A cysteine, set between small and nonpolar neighbors, marked the binding site on this DUF2383 domain-containing protein from Catalimonadaceae. Around it, the target's helices offered a hydrophobic stretch bordered by polar and charged side chains. The binder was a helical miniprotein of 65 residues.

Target: MSKKLEVLSQLNSLLTKSIDAKKGYHKAAEEIDDPSIKGLFMCLAEQRENFRKSTREEIRFLGGEPNTGPMDPDYIQEAFAQPDLLILLNTVDQTLENCLRHELNSLAQYAEGMADADESTRNLIVGQRESVKLALHDLKSLRTSAKLTL

Starting binder: NSRRDALMILLRALRRLAPQIRRDVRKFKERRDGGDEDIRDLKESYRQIAKLKPMVREVLKELPK

The predicted pose of the binder on its target:
Amino acid sequence: MSKKLEVLSQLNSLLTKSIDAKKGYHKAAEEIDDPSIKGLFMCLAEQRENFRKSTREEIRFLGGEPNTGPMDPDYIQEAFAQPDLLILLNTVDQTLENCLRHELNSLAQYAEGMADADESTRNLIVGQRESVKLALHDLKSLRTSAKLTL
Amino acid sequence: NSRRDALMILLRALRRLAPQIRRDVRKFKERRDGGDEDIRDLKESYRQIAKLKPMVREVLKELPK
């Protein structure tokens, strides 16, 4: 497989992850009544939407065809909460745990190198990876603050 | 105050997000190959963040330390 096709495949995988993460954060925000926690989830959903747009543009610039939606439509349900589990575990702490697990998985996806990619593509992905690391830090900080309240 | 801590975290996230959007918008405008819809959408996202930051700041002013 050509190095360019491998880069495009990886970009499309990250694009799909961004689509799924946006939906997951938006759904998590719907389950939260606290305006500041809801606001953070909405902010992270917007961050992932911006990742989607930027990654889509990079794929097009490289001559590829961007994916239009998630490859696995059940990914959101599995990653952020299954409907039955979400109903039973309807707490801020459990919602944060689901988001933390999803972000750790996303960070692992971004940790795979794109050594064969052009500098422009690598800079985009490194920037997104750093943003995921900071989001993970914010979620961990929020979880610690929420536990102290409970 | 856990509510104050959560708002400080939110404000930090919003402050981080705006420069990322601006960098991407600059990159895509310089290429001139990007879709105008994507650039317009990213600019709109930036405007929404710009509206939200001062609202969070005002709420923080009203919370006890």
């Amino acid at each position: 497989m050509s190095k360019k096709l491998e880069v495009l495949s990886q970009l499309n995988s990250l694009l799909t992850k961004s689509i799924d993460a946006k939906k997951g954060y938006h759904k998590a925000a719907e389950e939260i009544d606290d305006p500041s926690i809801k606001g953070l989830f909405m902010c992270l959903a917007e961050q992932r939407e911006n990742f989607r747009k930027s990654t889509r543009e990079e794929i097009r610039f490289l001559g590829g065809e961007p994916n239009t939606g998630p490859m696995d439509p059940d990914y959101i349900q599995e990653a952020f909460a299954q409907p039955d589990l979400l109903i039973l575990l309807n707490t801020v702490d459990q919602t944060l745990e689901n988001c933390l697990r999803h972000e750790l998985n996303s960070l692992a996806q971004y940790a795979e190198g794109m050594a064969d990619a052009d500098e422009s593509t690598r800079n985009l992905i490194v920037g997104q990876r750093e943003s995921v690391k900071l989001a993970l830090h914010d979620l961990k900080s929020l979880r610690t603050s929420a536990k102290l309240t409970l | 105050n856990s509510r104050r801590d959560a708002l400080m975290i939110l404000l930090r996230a919003l402050r981080r997000l705006a420069p990322q959007i601006r960098r991407d918008v600059r990159k895509f405008k310089e290429r001139r190959d990007g879709g105008d819809e994507d650039i317009r959408d990213l600019k709109e996202s930036y405007r929404q963040i710009a509206k939200l930051k001062p609202m969070v700041r005002e709420v923080l002013k009203e919370l006890p330390k």

The binder's first helix ran past that cysteine, C43, reaching from the target's T149 to its F61, while the second helix lay against the target's E46, N50 and K53. All structures and effects described here were computed from a model's assessment of the interface, and none was measured. Each step altered the parent sequence, meaning the best design up to that point.

## Step 1: Positions 28 and 45

F28Q+S45A scored far below the starting sequence. The binder's F28, in the first helix, had rested against the target's S54 and E57, and S45, in the second, had hydrogen-bonded to E46 and N50. The variant lacked both the ring and the hydroxyl, and could not be placed reliably on the target. Either loss might have been responsible.

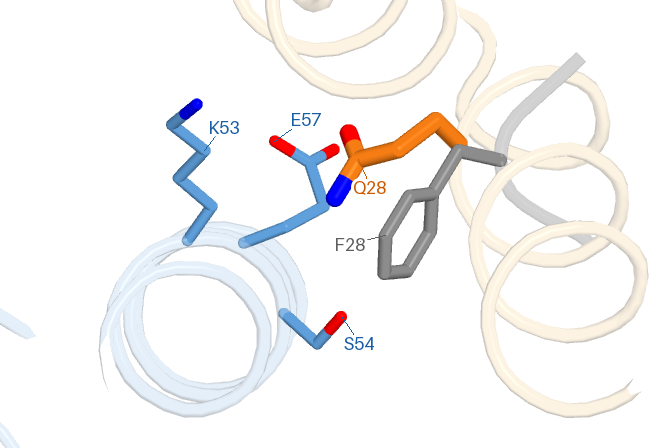
F28Q beside target K53, S54 and E57, with the variant overlaid on the parent's pose (old side chain gray, new one orange, target residues blue). The close-ups each come from a single predicted structure, whose polar contacts are dashed; only those that persist from model to model count as bonds in the text.

## Step 2: Positions 27 and 41

K27R+D41E was predicted to strengthen binding greatly, and it became the parent sequence. In the first helix, R27 kept the lysine's salt bridge to the target's E58 and its hydrogen bonds to S120, and also lay against L124. In the second, E41 added a salt bridge to the target's K53, which the aspartate had only leaned on, though it also approached the like-charged E49. Both changes preserved charge while extending reach, a plausible source of the gain, but their shares were not separated.

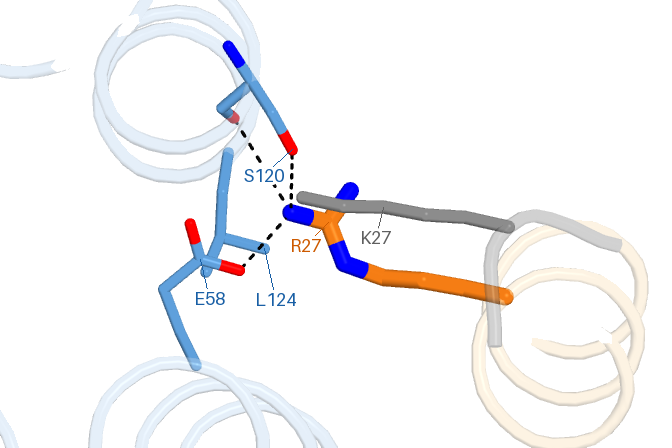
K27R with target E58, S120 and L124.

## Step 3: Position 28

F28A scored far below the new parent. The phenylalanine had covered the target's K53, S54 and E57, whereas alanine made no lasting contact. Although these target residues are polar, their side-chain carbons offer a surface for a flat ring, and losing that cover probably explained the drop.

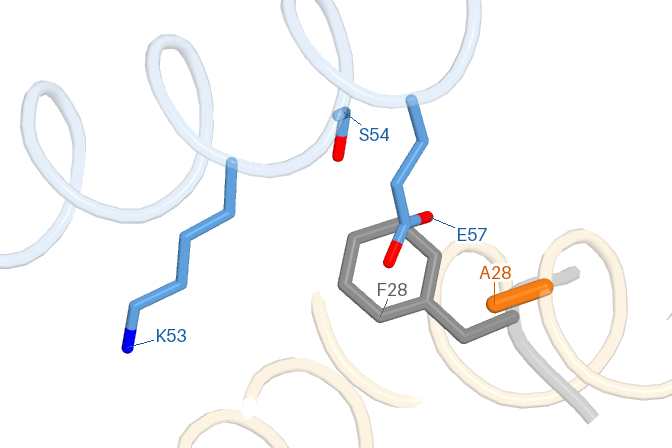
F28A with target K53, S54 and E57.

## Step 4: Positions 38 and 42

D38Q+L42Q, both in the second helix, was predicted to destabilize the complex. The binder's D38 had formed a salt bridge with the target's R56, which Q38 reduced to a hydrogen bond while also touching E57. Q42 stayed against the target's K53 but traded leucine's nonpolar contact with N50 for a hydrogen bond. The new bonds apparently did not make up for the lost charge, the lost hydrophobic surface, or both.

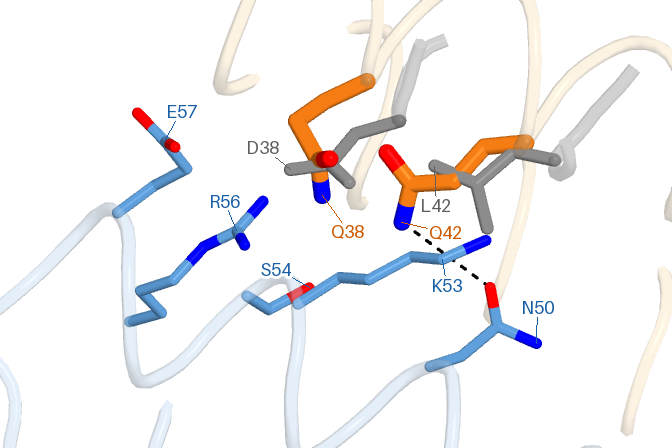
D38Q+L42Q with target N50, K53, R56 and E57.

## Step 5: Position 10

L10W scored above the parent and was carried forward. At this first-helix position, leucine had touched only the target's G39. Tryptophan spread across S36, G39 and L40 and hydrogen-bonded to the G39 backbone. Glycine leaves a hollow on a helix surface and exposes the main chain, which likely suited a broad ring carrying its own hydrogen-bond donor.

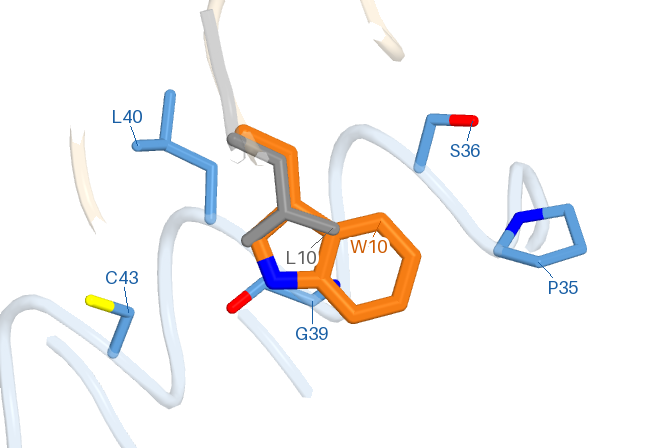
L10W with target S36, G39, L40 and C43.

## Step 6: Position 3

R3A scored about level with the parent and was not kept. Arginine and alanine alike only grazed the target's S36, so the long, charged side chain near the start of the first helix seemed to contribute little.

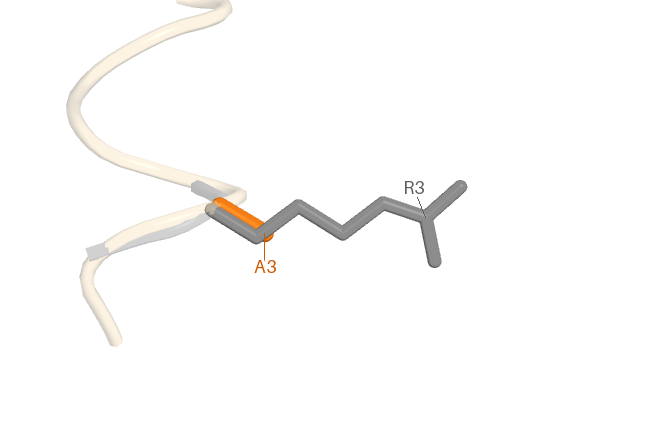
R3A, with no target residue near enough to be drawn.

## Step 7: Position 12

R12Y was predicted to weaken binding sharply. From the first helix, R12 had made a salt bridge with the target's D138, while tyrosine found no steady partner. The binder's R16 also paired with D138 in the parent, but the result suggested that this acid was best served by both arginines.

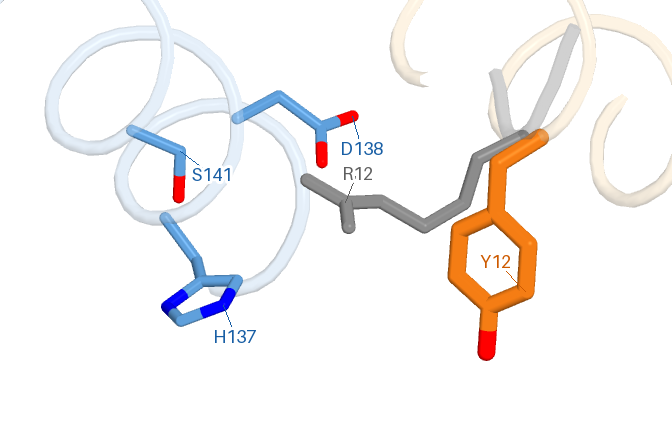
R12Y with target H137, D138 and S141.

## Step 8: Positions 6 and 28

A6V+F28A scored far below the parent. In the first helix, valine settled against the target's S36, I37 and L142, which A6 had only brushed, while the binder's D5 lost its hold on S145. A28 gave up the ring's contacts with the target's K53 and E57. Since F28A alone had already cost heavily, it was the likelier cause.

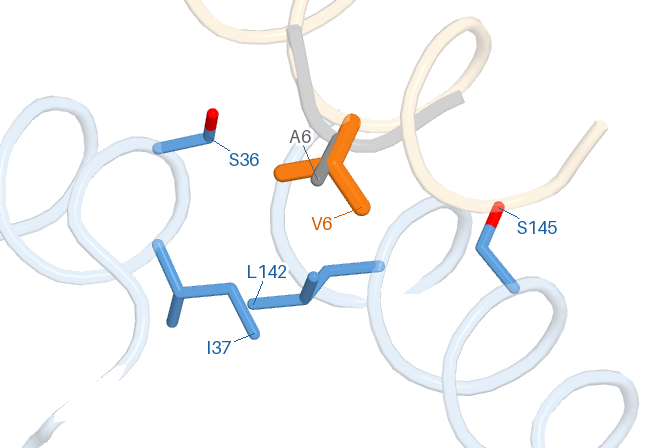
A6V with target S36, I37, L142 and S145.

## Step 9: Positions 1 and 24

N1P+D24S was predicted to destabilize the complex severely. The binder's terminal N1 had only skimmed the target's S145, and D24, in the first helix, had lain at the edge of contact with N50 and S54. The variant had no dependable bound arrangement, an effect those faint contacts did not explain.

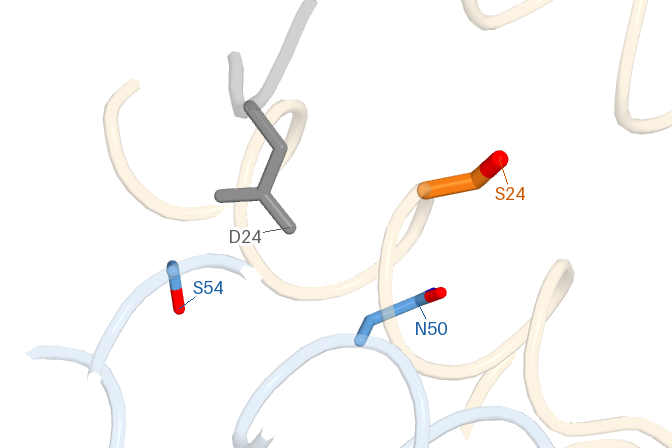
D24S near target N50 and S54, with the variant overlaid on the parent's pose.

## Step 10: Positions 6 and 42

A6V+L42F also scored far below the parent. V6 again met the target's S36, I37 and L142. The binder's L42 had fitted against both N50 and K53, but phenylalanine held only K53. A rigid ring may have suited this spot less well than branched leucine, though the pairing left the cause open.

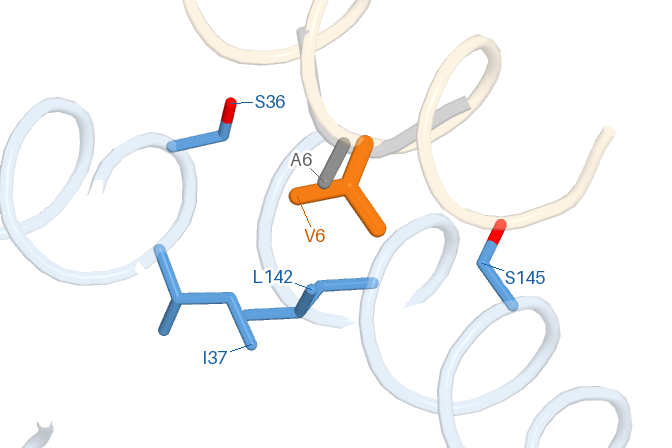
A6V beside target S36, I37, L142 and S145.

## Step 11: Position 1

N1P left predicted binding essentially unchanged and was not adopted. Proline nestled against the target's I37, L142, S145 and A146, far more than asparagine had touched, yet this contact at the chain's tip brought no benefit. Its harmlessness pointed to D24S as the likely trouble in step 9.

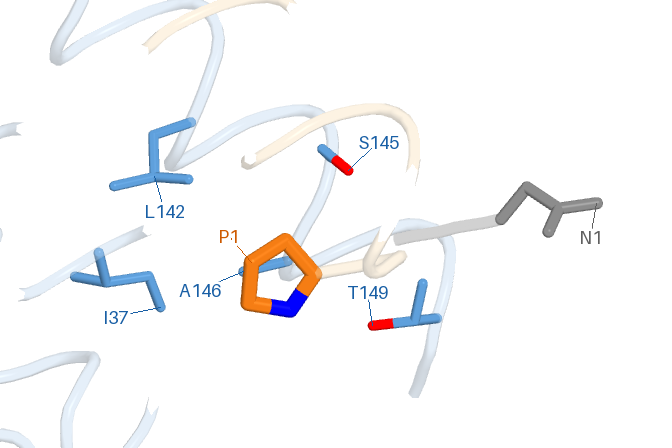
N1P with target I37, L142, S145 and A146, the old binder overlaid on the new pose.

## Step 12: Positions 42 and 48

L42F+Q48K was predicted to weaken binding greatly. F42 again left the target's N50, this time lying against K53 and E57. Further along the second helix, Q48 had made no regular contact, whereas K48 formed a salt bridge with the target's E46 but also neared its K22, another positive charge. That repulsion or the ring's fit could have outweighed the new bridge.

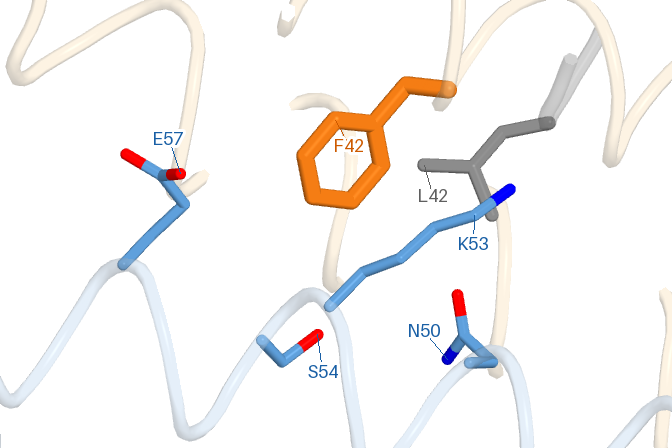
L42F with target N50, K53, S54 and E57.

## Step 13: Positions 20 and 42

With Q20E+L42F, the design scored far below the parent. The binder's Q20, midway along the first helix, had hydrogen-bonded to the target's Q47, and glutamate bonded to S131 instead. F42 once more touched K53 without N50. Every pairing of L42F had fared badly, although it was never tested alone.

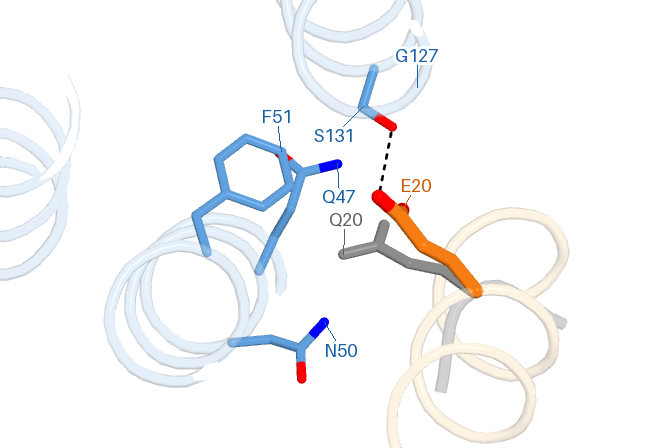
Q20E with target Q47, N50, F51 and S131.

## Step 14: Position 20

Q20E by itself was predicted to destabilize the complex strongly. E20 hydrogen-bonded to the target's Q47, as glutamine had, and to S131 as well, so lost bonding at this position did not explain the result. One possibility was the cost of partly burying a carboxylate, with no positive partner, where a neutral amide had been.

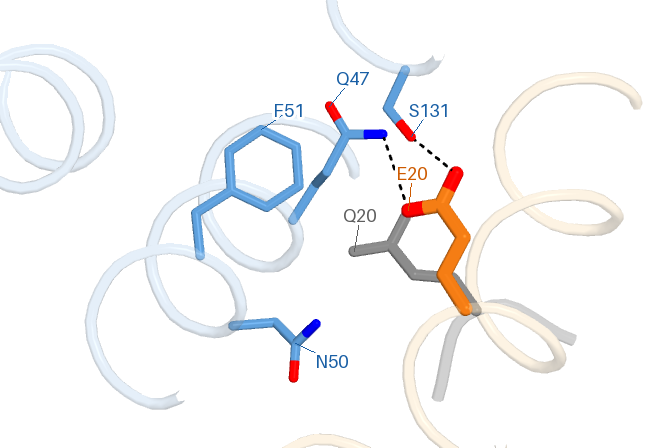
Q20E among target Q47, N50, F51 and S131.

## Step 15: Positions 24 and 35

D24S+G35N scored far below the parent. The binder's G35, in the loop between its helices, had no persistent target contact, and D24 had only a marginal one, yet the variant could not be positioned with confidence. Replacing a loop glycine can strain a turn, but D24S was already suspect.

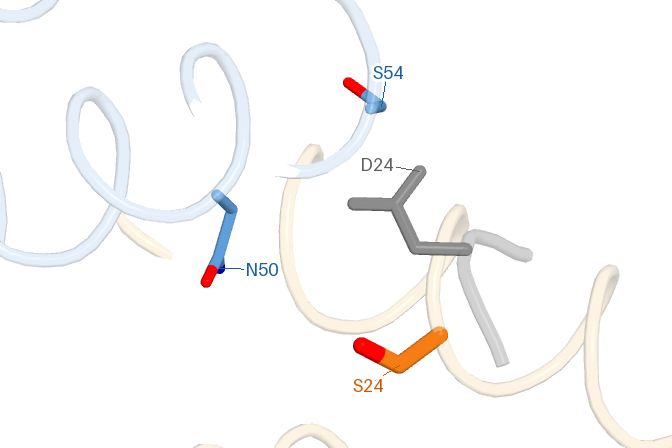
D24S beside target N50 and S54, the variant superimposed on the parent's pose.

## Step 16: Positions 19 and 24

P19A+D24S was likewise predicted to weaken binding severely. The binder's P19, in the first helix, had not engaged the target, and again no trustworthy complex emerged. D24S had now given this result with three different partners, implicating the aspartate without isolating it. Its light contact with the target's N50 and S54 did not reveal why.

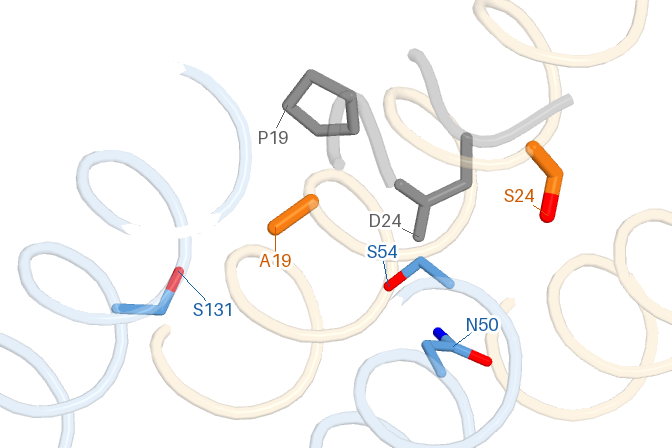
P19A+D24S near target N50, S54 and S131, with the variant overlaid on the parent's pose.

## Step 17: Position 6

A6V alone scored about the same as the parent, which was retained. Valine gained contact with the target's S36, I37 and L142 while the binder's D5 lost its hydrogen bond to S145, perhaps an even trade. This pointed to F28A and L42F as the causes of the drops in steps 8 and 10.

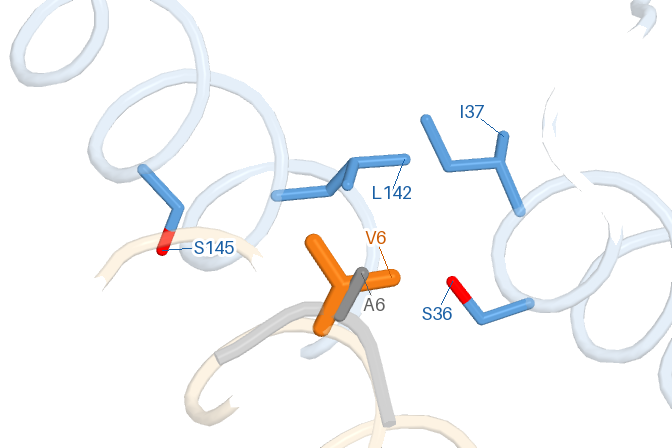
A6V against target S36, I37, L142 and S145.

## The design and its target

The best design carried L10W+K27R+D41E. It scored far above the starting sequence, and its interface was predicted with confidence.

Final binder: NSRRDALMIWLRALRRLAPQIRRDVRRFKERRDGGDEDIRELKESYRQIAKLKPMVREVLKELPK

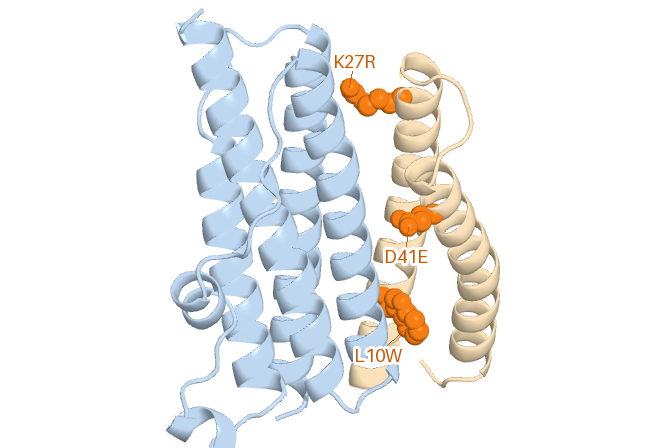
The whole final complex, with the target pale blue, the binder pale orange and the side chains that differ from the start as orange spheres.

The predictions favored rings at two binder positions: tryptophan at 10, over the target's G39, and phenylalanine at 28, across K53 and E57. The binder's I9, L14 and L17 lined the hydrophobic stretch around the target's L40 and C43, but were never varied. Charged partners were favored at the borders, namely R12 for the target's D138 and, as a pair, R27 and E41 for its E58 and K53. Position 20 preferred neutral glutamine to glutamate. On evidence from combined changes only, the predictions also favored keeping aspartate at 24 and 38 and leucine at 42.

The changes to avoid, by these predictions, were shrinking F28, replacing R12 with tyrosine, putting an acid at 20 and, less certainly, serine at 24 or phenylalanine at 42. Positions 1, 3 and 6 tolerated the changes tried, but added contact at that end of the binder brought no predicted gain.